The starting design was a nanobody directed at Prp, a ribosomal processing cysteine protease from Oscillospiraceae.

Target sequence: MICADFFRNEHDRLVGFRITGHAGYADYGEDVCCASVSSAVMLTANTVTEAFKIKADVAVEENEIILRLENDSSEEGDKLILGLLTHLYFLAEEFSGRIKVTVRDN

Starting nanobody: QVQLQESGGGLVQAGGSLRLSCAASGNERSIFLMGWYRQAPGKEREFVAAINFFQITGYADSVKGRFTISRDNAKNTVYLQMNSLKPEDTAVYYCASIADDYWGQGTQVTVSS

This is the structural model for those sequences.
């Protein structure tokens, strides 16, 4: 199961995320869900850092992707991260029982 | 704490329309993603539609093209416009703040043939 944790600050702005729960060894043909999540996450991270030049700490490991905005007042960062949150929620409805989306207070 | 209140349910003939409303109370805005679920007797609750704060929407395949979700951020209210209703749409409709797991009490929609 993939766990997608999204972090909000005291002003209800999204400031980061942590995506975990991949098995570490994905079998081809079974991982359309994992591929869909990974693709959306990397698109979001690259859009934040490269297209919008928003400063963020990004850590990418085999089973974990973390993004944290340096400036937690970024309006553009908030919108981009909410876009990912919304997309992963719709994937969670499509891939029942495979994705858990959670919002946490930072 | 967010409280959600649904309204607008009722009895309608097949092919008709209804508009559901969901008003969120409480001054703390923490609702990133609002949506509608429904549960028919003897069935599991199923996703209907969701909308985020920036107006991005998604729909279940069974309602796509017939239902429209919308959101008025100034009123903290979400709407579900239900057109071309079918008897299969008969259910209790629940409003939800999805990421925070807050649920309304539900409103009954009954579509007669």
């Amino acid at each position: 199961m993939i766990c997608a944790d999204f972090f909000r600050n005291e002003h209800d702005r999204l400031v980061g995320f942590r995506i975990t729960g991949h098995a570490g060894y994905a079998d081809y043909g079974e991982d359309v869900c994992c591929a869909s999540v990974s693709s959306a996450v990397m698109l979001t991270a690259n859009t934040v850092t490269e297209a919008f030049k928003i400063k963020a700490d990004v850590a990418v490991e085999e089973n974990e992707i973390i993004l944290r905005l340096e400036n937690d007042s970024s309006e553009e960062g908030d919108k981009l991260i909410l876009g990912l949150l919304t997309h992963l929620y719709f994937l969670a409805e499509e891939f029942s029982g495979r994705i858990k989306v959670t919002v946490r207070d930072n | 704490q967010v409280q959600l209140q649904e309204s607008g349910g009722g009895l309608v003939q097949a092919g008709g329309s209804l508009r559901l409303s969901c008003a969120a109370s409480g001054n703390e805005r923490s609702i990133f993603l609002m949506g509608w679920y429904r549960q028919a007797p003897g069935k599991e609750r199923e996703f209907v539609a969701a909308i985020n704060f920036f107006q991005i929407t998604g729909y279940a395949d069974s309602v796509k093209g017939r239902f429209t979700i919308s959101r008025d951020n100034a009123k903290n209210t979400v709407y579900l416009q239900m057109n071309s209703l079918k008897p299969e749409d008969t259910a209790v409709y629940y409003c939800a703040s999805i990421a925070d797991d807050y649920w309304g009490q539900g409103t009954q929609v009954t579509v007669s043939s």

Residues are numbered sequentially along each chain, not by an antibody scheme. All structures and binding effects here are model predictions, not experimental findings.

The nanobody lay along a target helix. Its L33 and I98 rested against target Y89, framework Y37 hydrogen-bonded to Y89 and E93, and F47 and A50 covered F90. In CDR2, N52 hydrogen-bonded to target T86, and F54 met K79 and L82. Binder F32 reached target R8, L14, L82 and V103, while A99 touched V103 and D100 formed a salt bridge with R8.

## Mutant 1: position 58

G58->L came out behind the starting design in the prediction. This CDR2 glycine had only grazed target F90. Leucine made fuller contact, but binder F47 and A50 both lost the ring, suggesting that it displaced existing packing.

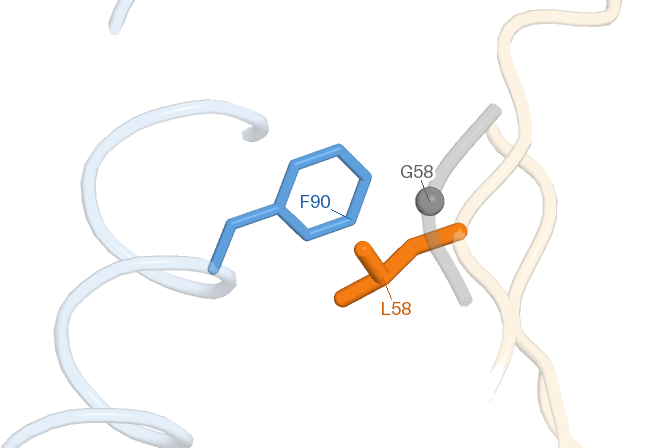
G58->L beside target F90, with the old side chain in gray, the new one in orange and target residues in blue. Here and below, any dashes link polar atoms that lie close in one sampled model; the text goes by what most predictions agree on, which may be fewer bonds.

## Mutant 2: position 58

G58->K was computed to be unfavorable. Lysine lay against target F90 and formed a salt bridge with E94, yet binder F47 lost Y89 and F90. Both larger residues disturbed F47, so glycine probably served by leaving room.

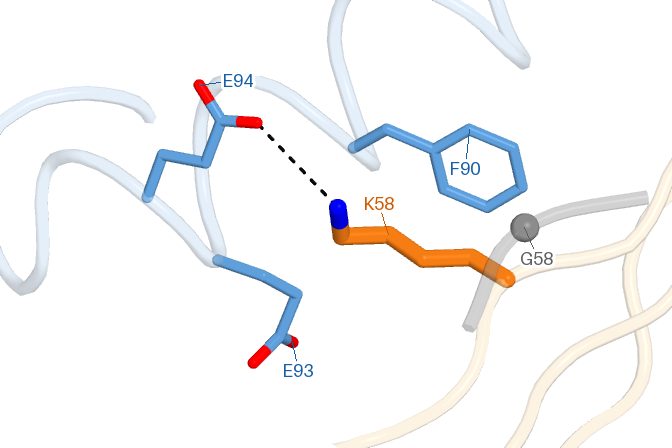
G58->K with target F90, E93 and E94.

## Mutant 3: position 33

L33->F fell far behind in the prediction. The CDR1 leucine had sat against target Y89, whereas the mutant could not be placed reliably on the target. A rigid ring may be too bulky here, though no dependable contacts were available to confirm it.

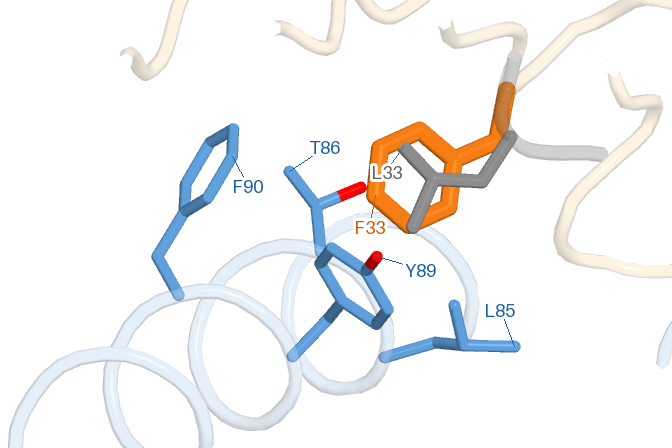
L33->F near target L85, T86, Y89 and F90.

## Mutant 4: position 54

F54->E came out ahead in the prediction and became the running best. Glutamate touched target K79 and L82, just as the CDR2 phenylalanine had, so the contacts alone did not explain the gain. A negative charge near K79 may have helped, although no salt bridge appeared.

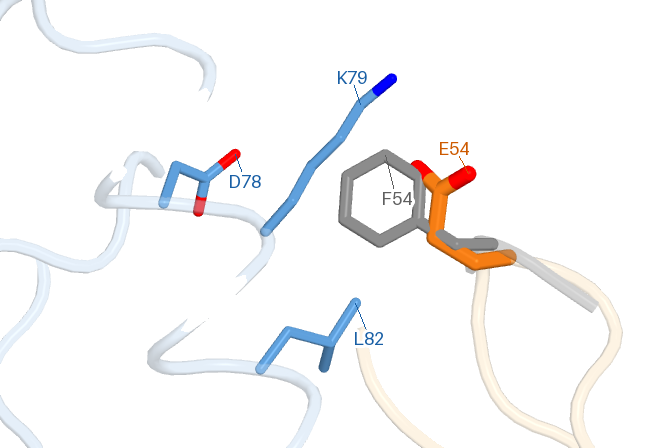
F54->E beside target D78, K79 and L82.

## Mutant 5: position 32

F32->G was computed to be unfavorable against the new running best. The CDR1 ring had touched target R8, D12, L14, L82 and V103, while glycine kept no stable contact. Removing it presumably left a largely hydrophobic patch uncovered.

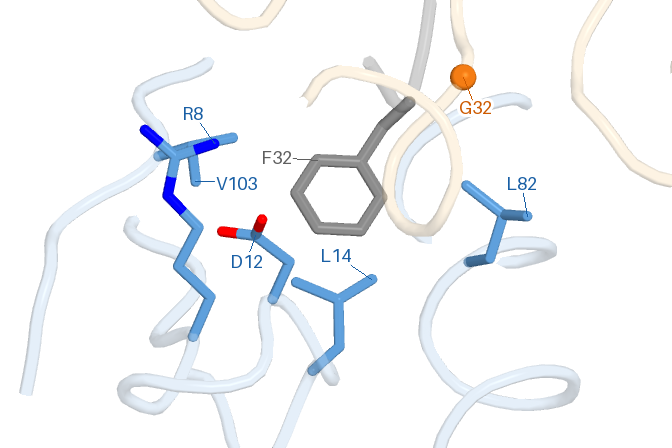
F32->G with target R8, D12, L14, L82 and V103.

## Mutant 6: position 98

I98->T was computed to be favorable and was carried forward with E54. In CDR3, isoleucine's nonpolar contact with target Y89 became a hydrogen bond from threonine. Binder R29 and S30 gained hydrogen bonds to target N9 and R8, respectively, and A99 shifted its packing from V103 to V101. Binder F47 lost Y89, and E54 lost K79. The smaller, polar side chain may have let the loops settle better.

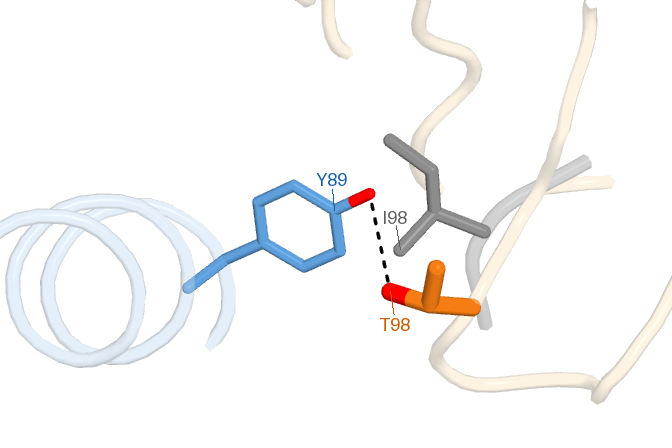
I98->T next to target Y89.

## Mutant 7: position 30

The prediction put S30->G behind the running best. This CDR1 serine had leaned on target D12 and used its backbone to hydrogen-bond with R8 and D12. Glycine kept only the D12 bond. Binder T98 gained packing against Y89, but A99 lost V101 and its backbone bond to V103. Added flexibility may have loosened the fit.

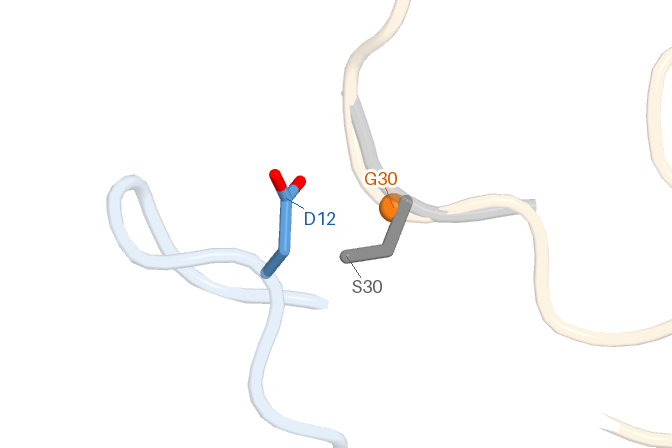
S30->G beside target D12.

## Mutant 8: position 98

T98->Y was computed to be strongly unfavorable. Tyrosine lay against target Y89 and V101 but gave up threonine's hydrogen bond. Although binder E54 regained K79, A99 lost both V101 and its backbone bond to V103. The large ring seems to have crowded its neighbor off the target strand.

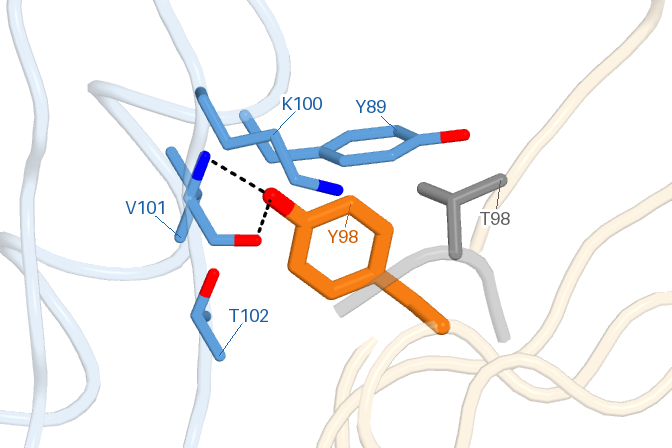
T98->Y with target Y89, K100, V101 and T102.

## Mutant 9: position 29

R29->S came out behind in the prediction. The CDR1 arginine had formed salt bridges with target D12 and D105 and hydrogen-bonded to the N9 backbone, apparently outweighing its closeness to the positive R8. Serine held no lasting contact. Binder S30 also lost its backbone bonds and T98 its bond to Y89, with only some new packing by F32 and N52 in return.

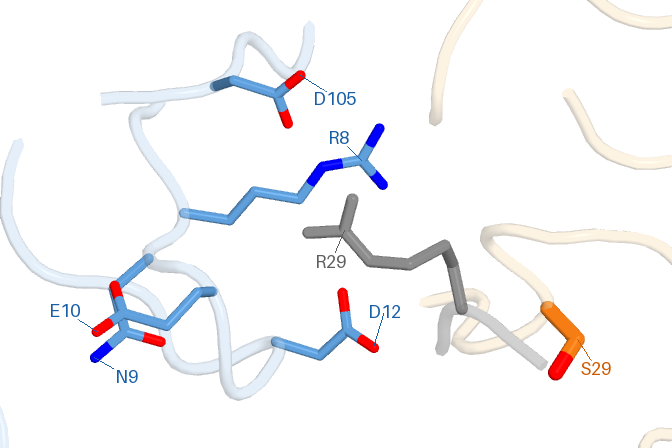
R29->S near target R8, N9, E10, D12 and D105.

## Mutant 10: position 54

For E54->K, the computed effect was unfavorable. Glutamate had rested on target L82, which lysine only brushed, although binder A99 gained contact with Y89. Repulsion from the nearby target K79 is plausible and would fit glutamate's advantage over phenylalanine.

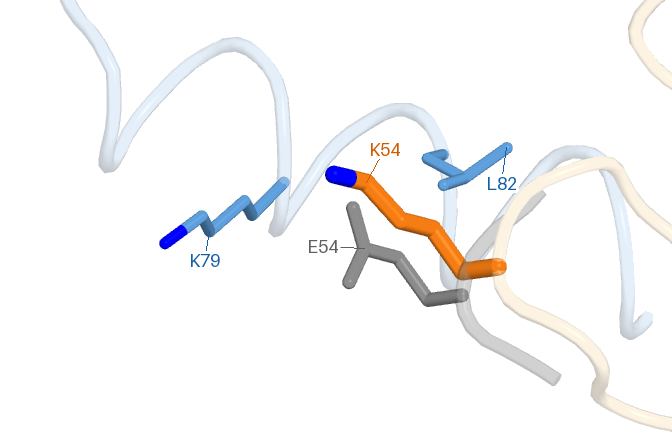
E54->K beside target K79 and L82.

## Mutant 11: position 33

L33->W landed far behind in the prediction. Leucine had touched target L85 and Y89, while tryptophan spread over T86, Y89 and F90. Binder F32 gained L85 but lost R8 and L14, and S30 lost its backbone bond to D12. As with phenylalanine, bulk was the likely problem, here apparently pushing CDR1 out of place.

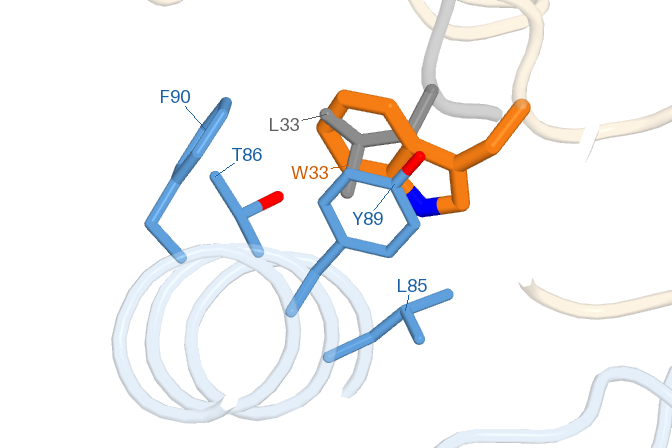
W33 replacing L33 near target L85, T86, Y89 and F90.

## Mutant 12: position 99

A99->G was computed to be unfavorable. The CDR3 alanine had nestled against target V101 and made a backbone-to-backbone hydrogen bond with V103. Glycine merely skimmed V101, T102 and V103, though binder T98 gained packing against Y89. The methyl group and stiffer backbone probably helped hold the loop against the strand.

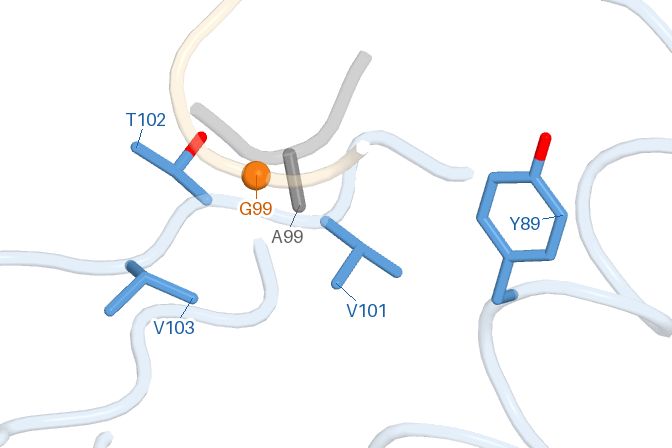
A99->G with target Y89, V101, T102 and V103.

## Mutant 13: position 33

L33->I came out ahead in the prediction, joining E54 and T98 in the running best. Isoleucine kept target Y89 and traded L85 for T86. It is the same size as leucine but branches nearer the backbone, a shape that may suit this helix face without the apparent crowding of the aromatics.

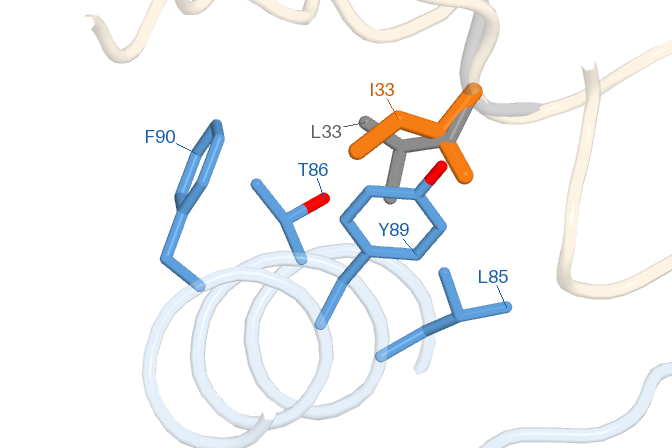
L33->I beside target L85, T86, Y89 and F90.

## Mutant 14: position 30

S30->F came out about level in the prediction and was not kept. Phenylalanine retained the backbone bond to target R8 and still touched D12. Serine's hydrogen bonds to D12 disappeared, as did binder R29's packing against it. Given the glycine result, having a side chain here may matter more than having a hydroxyl.

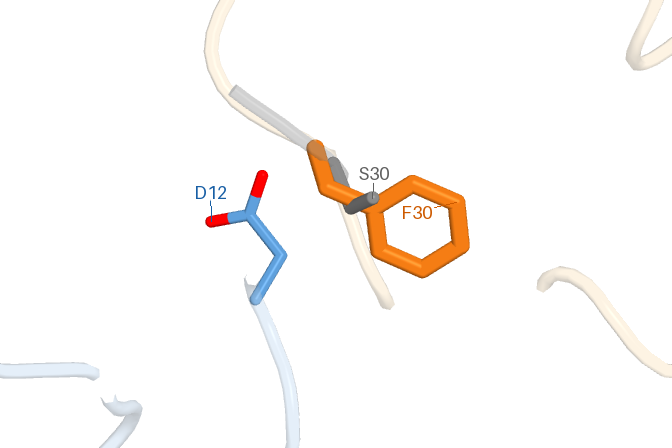
S30->F next to target D12.

## Mutant 15: position 100

D100->N was computed to be unfavorable. By now this CDR3 aspartate only grazed target R8 and V103, and asparagine made no consistent contact. Binder Y37 gained packing against E93, but T98 lost its bond to Y89 and A99 lost V101 and V103. Aspartate may have supported the loop's position, perhaps through attraction to R8.

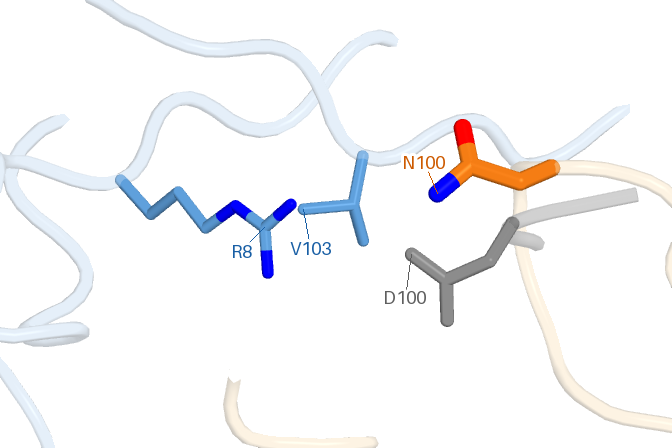
D100->N near target R8 and V103.

## Mutant 16: position 32

F32->Y made little difference in the prediction, so phenylalanine stayed. Tyrosine preserved the contacts with target R8, L14, L82 and V103 and added a hydrogen bond to the D12 backbone. That bond brought no clear gain, suggesting that the ring did most of the work.

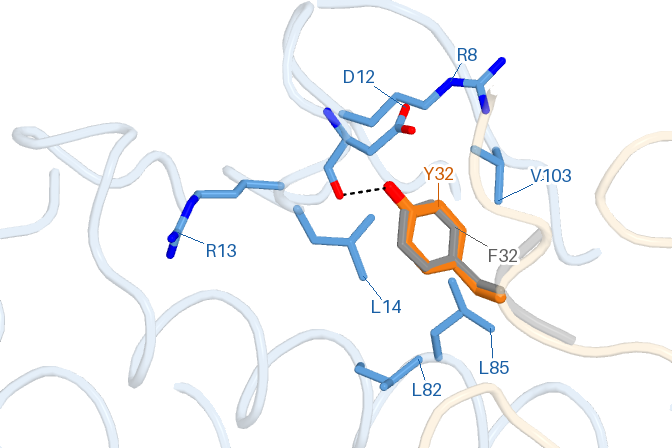
F32->Y with target R8, D12, R13, L14, L82, L85 and V103.

## The resulting design

The best design overall carried L33->I/F54->E/I98->T. It came out far ahead of the start in the prediction, with a confidently modelled interface.

Final nanobody: QVQLQESGGGLVQAGGSLRLSCAASGNERSIFIMGWYRQAPGKEREFVAAINFEQITGYADSVKGRFTISRDNAKNTVYLQMNSLKPEDTAVYYCASTADDYWGQGTQVTVSS

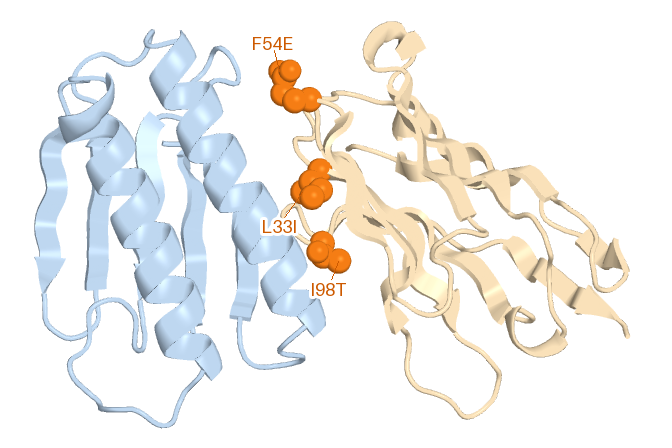
The whole final complex, with the target in pale blue, the binder in pale orange and the side chains changed from the start as orange spheres.

## What this target wants

Around target Y89, the predictions favor compact side chains: isoleucine at binder position 33, hydrogen-bonding threonine at 98, and alanine at 99, whose backbone pairs with target V103. Binder Y37, F47, A50 and N52 complete the contact with the helix, though they were never varied.

Toward the target's R8 to L14 stretch, the predictions favor an aromatic ring at binder 32, arginine at 29 for the acidic D12 and D105, and serine or phenylalanine at 30. They also prefer glutamate at binder 54, near target K79 and L82, and aspartate over asparagine at 100.

The changes to avoid, by these predictions, are aromatics at binder 33 or 98, long side chains at 58, lysine at 54, and glycine at 30, 32 or 99. New contacts were generally poor compensation when neighboring residues lost theirs.